The target was RNA pyrophosphohydrolase.

Target sequence: MKKGIDYPGVTVVFMCHDGEGNFLLHKRSNQCRDEHGRWDAGGGGLDFGIGVVETLKKEITEEFSTDVLDHKFLGYRDVHREHEGNKTHWISLDFLVCVDRNKVVNNEPHKFDEMGWFKWGRIPRTKTFSVP

Starting minibinder sequence: MEYEKFLEEARNELTEAFNKGFSIDVLYILIKLARIGILNELEKLESEEEKKQFKKEFRELMEEAEEEYPEYKEMFESFGFDKFLS

Folding the sequences together gives this model.
């Protein structure tokens, strides 16, 4: 059985920020299947037996070689796409993640041509999240 | 007024994010963050009349954005903005 094809898959999608109003994206390479040349957030699918936050930390280590200093869950969405001729359905769990920008590296240079930091007025200017 | 500046900034940021070639996932995250900002602005307002005016102006901003960039319509609907701003 294939995740997202034979049954709905679950993925984390995350956008890293530095706690100073900047967020991190990486530019999709020509080796990506879709949206190549676009600036993208990070992410990865959940495997059986591995929790959501554990997956989030694993994916950030794999993509950026850094630690999750804090995270904020932004909600979920249904994502319907196509992959290799099959319709796919993923439940995306969206996160904002605080990282130390000085420790971030592009750990997947074959998938992403570069990293870029962008400013946004709604990105937190603190490295920790308050409970409401 | 301060919320008018918030709305003007939100308009410019939505336009810029789309035009910079951000992926669909990034756009969804940025809109979710904008929604959180809207809730924070509403909490600052003390009167129901001020809240109604803010919601009206934000709805007009959304309609303008949807007219310019139809892709935003589905994103706004997925966040429940219609119910939130009713």
């Amino acid at each position: 059985m294939k995740k997202g094809i034979d049954y709905p898959g679950v993925t984390v999608v995350f956008m890293c920020h530095d706690g100073e109003g900047n967020f991190l994206l990486h530019k999709r390479s020509n080796q990506c299947r879709d949206e190549h040349g676009r600036w993208d957030a990070g992410g990865g699918g959940l495997d059986f037996g591995i929790g959501v936050v554990e997956t989030l930390k694993k994916e950030i280590t794999e993509e950026f070689s850094t630690d999750v200093l804090d995270h904020k869950f932004l909600g979920y969405r249904d994502v319907h796409r196509e992959h290799e001729g099959n319709k796919t359905h993923w439940i995306s769990l969206d996160f904002l993640v605080c990282v130390d920008r000085n420790k971030v590296v592009n750990n997947e240079p074959h998938k992403f041509d570069e990293m870029g930091w962008f400013k946004w007025g709604r990105i937190p200017r603190t490295k920790t999240f308050s409970v409401p | 007024m301060e919320y008018e500046k918030f709305l003007e900034e939100a308009r410019n940021e939505l336009t810029e994010a789309f035009n910079k070639g951000f992926s669909i996932d990034v756009l969804y995250i940025l809109i979710k963050l904008a929604r959180i900002g809207i809730l924070n602005e509403l909490e600052k307002l003390e009167s129901e009349e001020e809240k109604k005016q803010f919601k009206k102006e934000f709805r007009e901003l959304m309609e303008e954005a949807e007219e310019e960039y139809p892709e935003y319509k589905e994103m706004f609907e997925s966040f429940g903005f219609d119910k939130f701003l009713s």

All structures and effects described here were computed, and none was confirmed by experiment.

The first candidate carried L33P, and its predicted binding was worse than that of the starting design, which remained the current lead. In the binder's second helix, Leu33 had rested against target Leu74 and Leu96, whereas proline only grazed target Arg122 and Pro124. Binder Lys32 also lost its hydrogen bond to the backbone of target Gly75. Proline probably both removed hydrophobic packing and disturbed the helix.

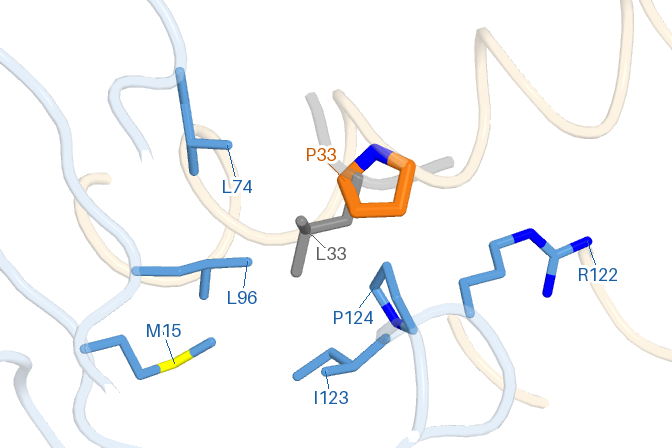
L33P, with the old side chain gray, the new one orange, and target residues including Leu74, Leu96 and Arg122 blue. Only one of the repeated predictions is pictured each time, with dashes for its possible hydrogen bonds; some don't hold up in repeat predictions, and the text doesn't count them.

Under F54L and A65V, the predicted affinity moved upward, and this candidate became the current lead. Both positions lay in the third helix, with no stable target contact before or after. Binder Leu33 gained packing against target Phe23, while binder Phe22 and Leu30 lost some of theirs. These shifts did not explain the gain, and neither edit was tested alone.

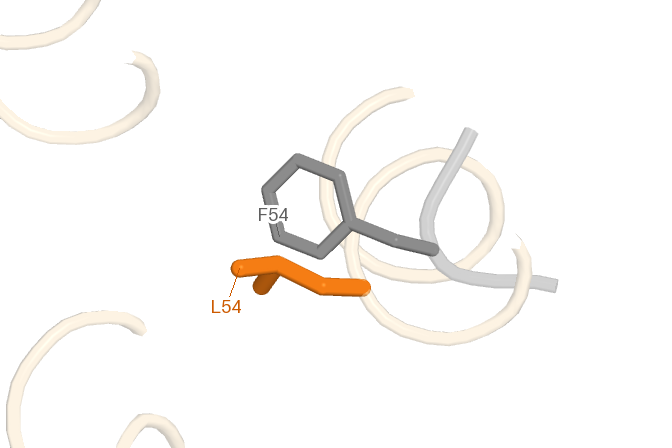
F54L, with no target residue near enough to be drawn.

With S23V, the binder's modelled hold on the target loosened greatly. Ser23, in the loop before the second helix, had hydrogen-bonded to target Asp40. Valine kept the backbone hydrogen bond to target Trp39 and touched more neighbours, but lost the bond to Asp40, probably leaving that carboxylate against a nonpolar group.

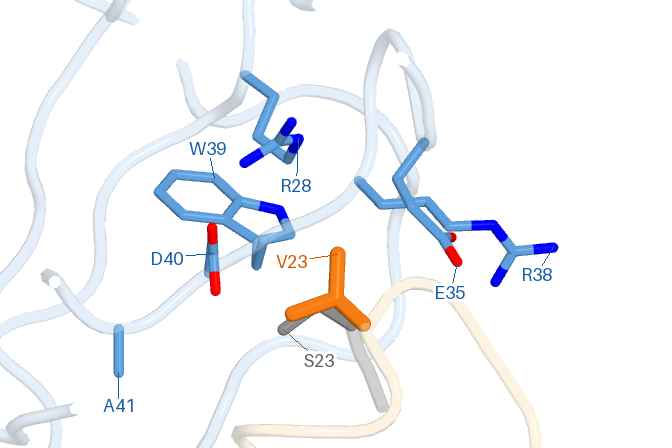
S23V beside target Glu35, Arg38, Trp39 and Asp40.

Predicted binding after F22R and I29L was worse than that of the current lead. At binder loop position 22, arginine still lay against target Leu25 and Phe118 but no longer against Trp39. In the second helix, Leu29 kept contact with target Met15 and added Asp94. A charge on a hydrophobic patch was a plausible cost, although the edits were not separated.

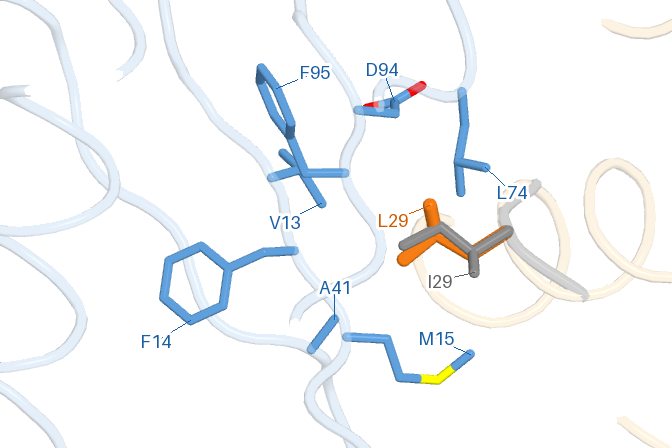
I29L near target Val13, Met15 and Asp94.

Under L30I, the computed affinity hardly moved, and the edit was not kept. Leu30, in the second helix, had only brushed target Met15 and Ile123. Isoleucine settled against target Trp120, apparently trading one modest hydrophobic contribution for another.

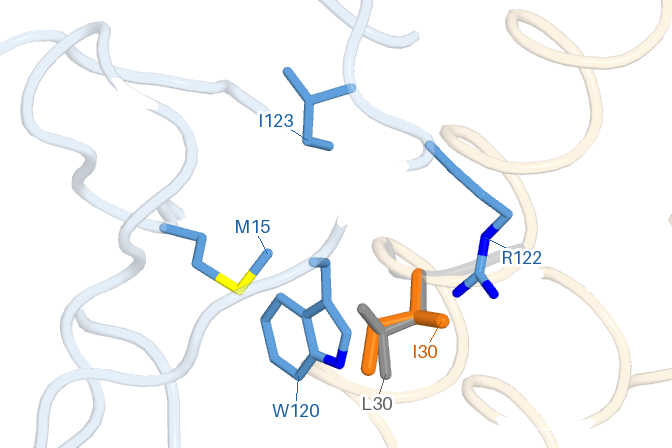
L30I with target Met15, Trp120 and Ile123.

With Y28R and K32G, both in the second helix, the predicted hold loosened. Binder Tyr28 had leaned on target Arg77, and arginine there brought two positive charges together. Glycine removed binder Lys32's own close approach to Arg77, but also its salt bridge to target Asp94 and its packing against Leu74. Either edit could have caused the decline.

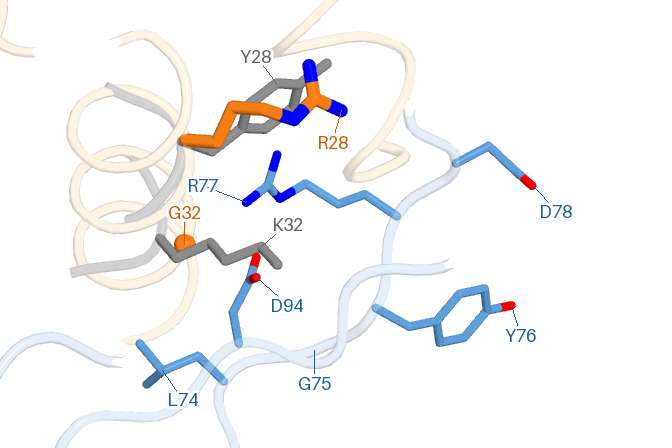
Y28R and K32G facing target Leu74, Arg77 and Asp94.

Binding after E16D was predicted to be on par with that of the current lead, which was retained. Neither acid at this first-helix position made a lasting target contact, so shortening the side chain presumably had little to disturb.

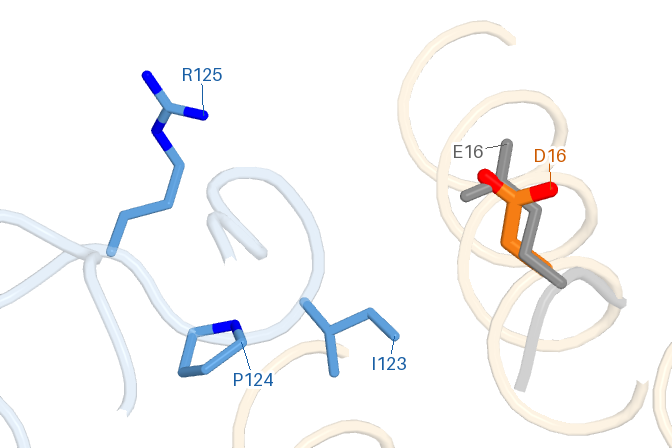
E16D with target Ile123, Pro124 and Arg125.

Under F22I, the expected affinity moved downward. The ring of binder Phe22 had nestled among target Leu25, Trp39 and Phe118. Isoleucine preserved the backbone hydrogen bond to target Arg38 but left that patch for Ile123, suggesting that hydrophobicity alone could not replace the ring's reach and shape in this design.

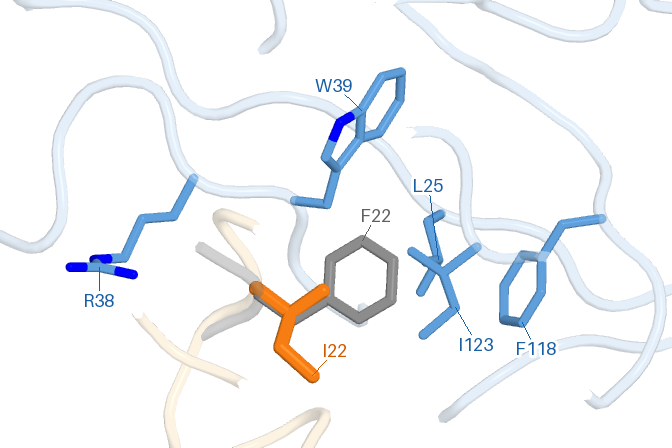
F22I among target Leu25, Trp39, Phe118 and Ile123.

With E9D, the modelled hold was essentially unchanged, and the edit was dropped. In the current lead, Glu9 of the first helix had no persistent partner, and aspartate scarcely reached target Arg122. Small contact changes elsewhere brought no net benefit.

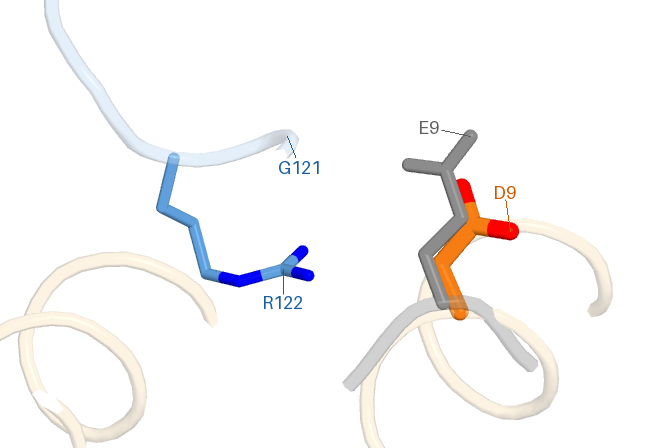
E9D near target Gly121 and Arg122.

Predicted binding after E16V and V26H was far worse than that of the current lead. Binder position 16 remained out of contact. In the second helix, Val26 had fitted against target Leu25, Asp40 and Ala41. Histidine exchanged Leu25 for Met15 and hydrogen-bonded to the Ala41 backbone, while binder Phe22 lost target Phe118. Crowding by the larger, polar ring seemed the likelier cause, though it was not tested alone.

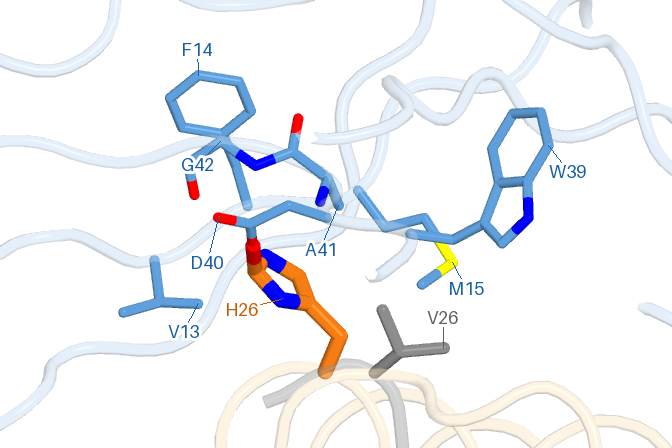
V26H beside target Met15, Asp40 and Ala41.

Under D25E, the computed affinity fell. Asp25, early in the second helix, had formed salt bridges with target Arg77 and Arg81 while lying close to the like-charged Asp40. The longer glutamate lost the bridge to Arg77 and stayed near Asp40, probably giving up attraction without relieving repulsion.

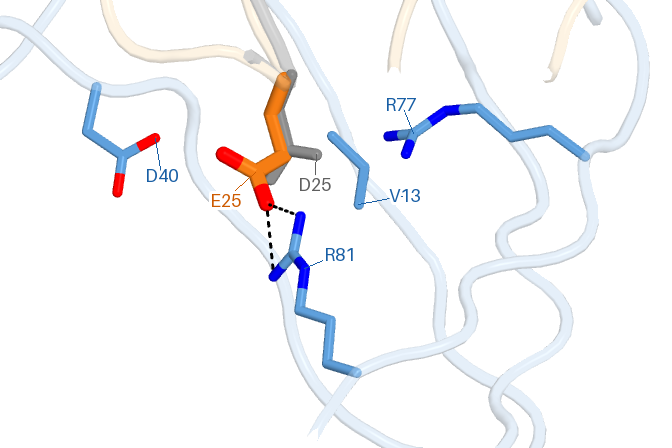
D25E with target Val13, Asp40, Arg77 and Arg81.

With F22T and L30V, the predicted hold stayed about the same, and neither edit was kept. Threonine gave up the binder loop's ring contacts with target Leu25, Trp39 and Phe118. However, binder Val30 and Val26 now met target Trp120, and binder Lys20 met target Trp39. This new packing may have offset the missing ring.

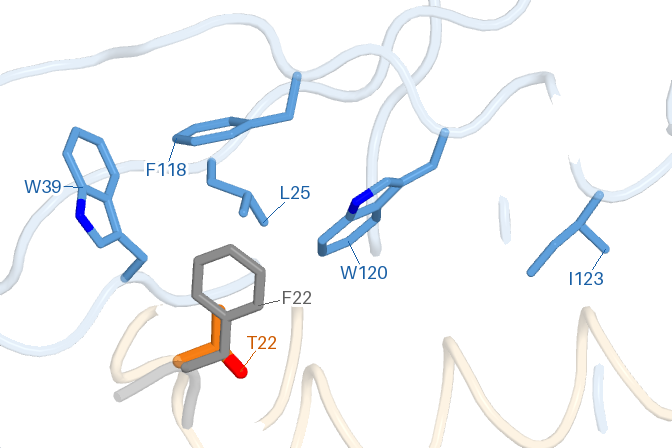
F22T near target Leu25, Trp39, Phe118 and Trp120.

Binding after I29R was predicted to be far worse than that of the current lead. Binder Ile29 had sat against target Met15. Arginine reached Val13 as well, while binder Asp25 lost its contact with that target residue. Burying a long, charged side chain on this nonpolar surface was the probable penalty.

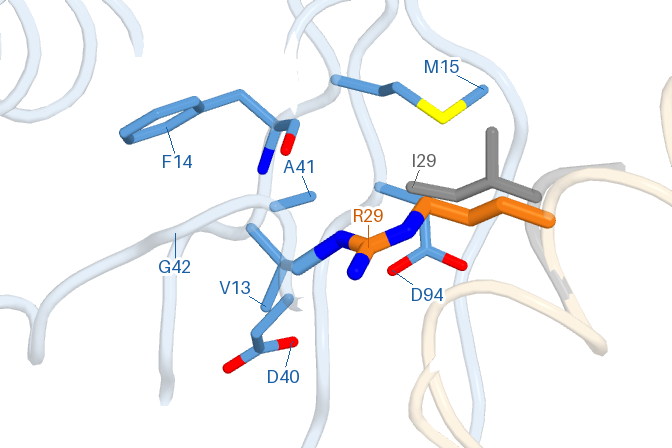
I29R among target Val13, Met15, Asp40 and Asp94.

Under D25N and F79E, the predicted affinity rose, and this candidate became the current lead. Binder Asn25 kept contact with target Val13 and replaced the salt bridges with a hydrogen bond to Arg77, removing a negative charge from beside Asp40. Glu79, in the fourth helix, only skimmed target Tyr76 and Arg77, while binder Lys32 gained a hydrogen bond to the Tyr76 backbone. Better charge matching may have helped, but neither edit could be credited alone.

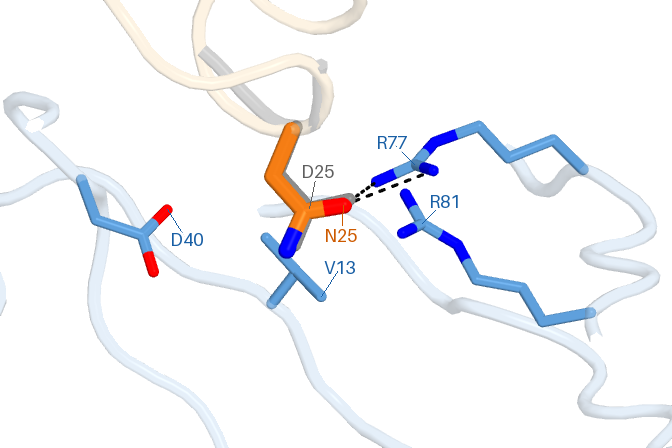
D25N with target Val13, Asp40, Arg77 and Arg81.

With L30G, the modelled hold tightened, and the edit joined the current lead. Binder Leu30 had by then rested against target Trp120, which glycine hardly touched. Instead, binder Glu16 hydrogen-bonded to that tryptophan and Ala17 packed against it, while binder Ile24 gained packing with target Glu35. Glycine usually destabilizes a helix, but here removing the side chain may have let Trp120 settle against the first helix, as isoleucine and valine had not.

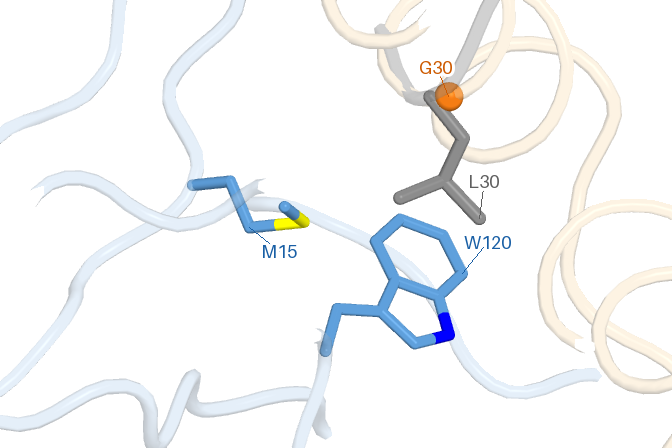
L30G beside target Met15 and Trp120.

Predicted binding after L33A was far worse than that of the current lead. Binder Leu33 had spanned target Leu96, Trp120 and Arg122, and alanine held none of them. The binder shifted on the target, and its Glu16, Ala17 and Phe22 all lost target Trp120. Because alanine suits helices, the result pointed to the leucine side chain itself as an anchor.

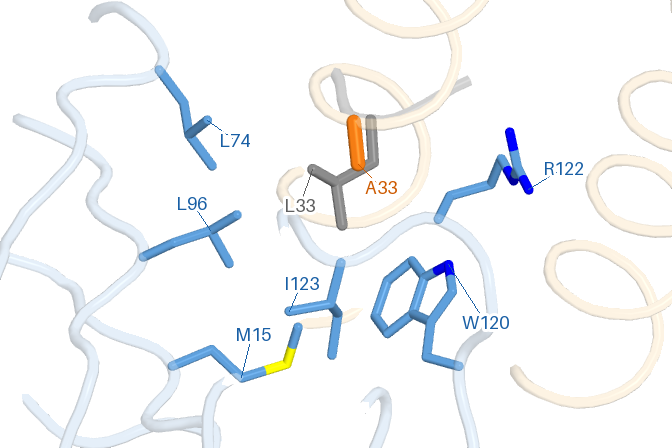
L33A facing target Leu96, Trp120 and Arg122.

Under S23N and R35M, the expected affinity dropped sharply. Binder Asn23 kept the hydrogen bonds to target Trp39 and Asp40 and added one to Glu35, but the binder moved, and its Glu16 lost the bond to target Trp120. Position 35, in the second helix, had no regular contact in either form. As with valine, extra bulk at position 23 may have been the problem, although R35M could not be excluded.

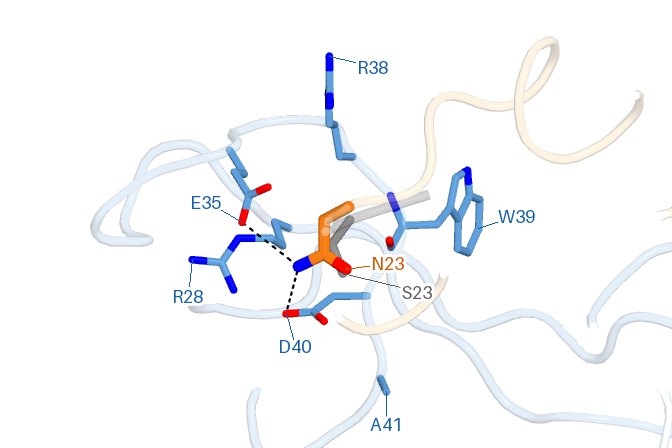
S23N beside target Glu35, Arg38, Trp39 and Asp40.

With I36M, the predicted hold loosened greatly. Ile36, in the second helix, had lightly touched target Lys72 and Leu74, and methionine engaged both more fully. Elsewhere, binder Glu16 lost its bond to target Trp120, and binder Lys20 lost target Phe118. The longer side chain may have nudged the binder out of register, though the contacts did not fully explain so large a loss.

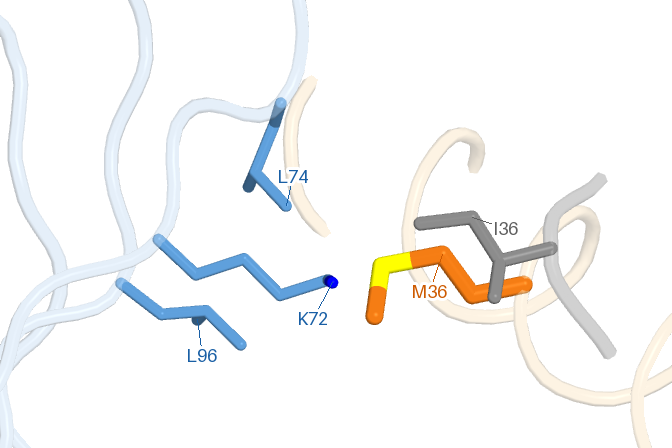
I36M near target Lys72, Leu74 and Leu96.

The best design carried D25N, L30G, F54L, A65V and F79E. Its predicted binding was far better than that of the start, and its interface was modelled with confidence.

Final sequence: MEYEKFLEEARNELTEAFNKGFSINVLYIGIKLARIGILNELEKLESEEEKKQLKKEFRELMEEVEEEYPEYKEMFESEGFDKFLS

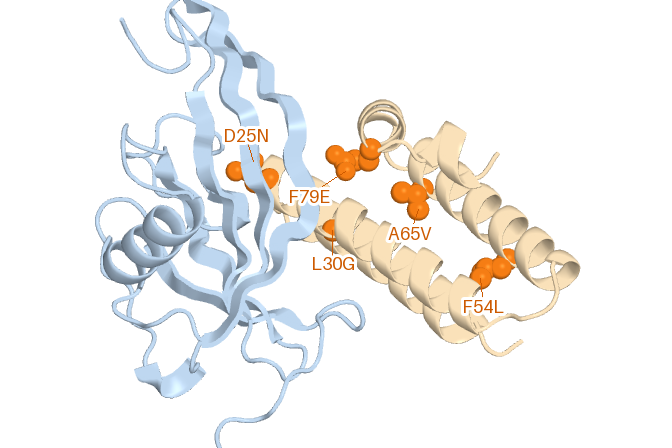
The whole final complex, with the target pale blue, the binder pale orange, and side chains that differ from the start as orange spheres.

The predictions favored an interface carried by the binder's loop at positions 21 to 23 and the helix after it. In the loop, they preferred an aromatic Phe22 against target Leu25, Trp39 and Phe118, although threonine was tolerated alongside L30V, and a small Ser23 bonded to target Asp40. Along the helix, they favored a compact Val26, a nonpolar Ile29 against target Met15, and a full-sized Leu33 against target Leu96 and Trp120. Binder Tyr28 and Lys32, tested only together, partnered target Arg77 and Asp94. A neutral Asn25 was favored in combination with Glu79, and Gly30 apparently left room for target Trp120 to meet the first helix.

The predictions disfavored proline or alanine at binder position 33, arginine at 29, glutamate at 25, isoleucine at 22 and methionine at 36, as well as the candidates with larger side chains at 23 or 26. Matching size and polarity to each site appeared to matter more than adding contacts.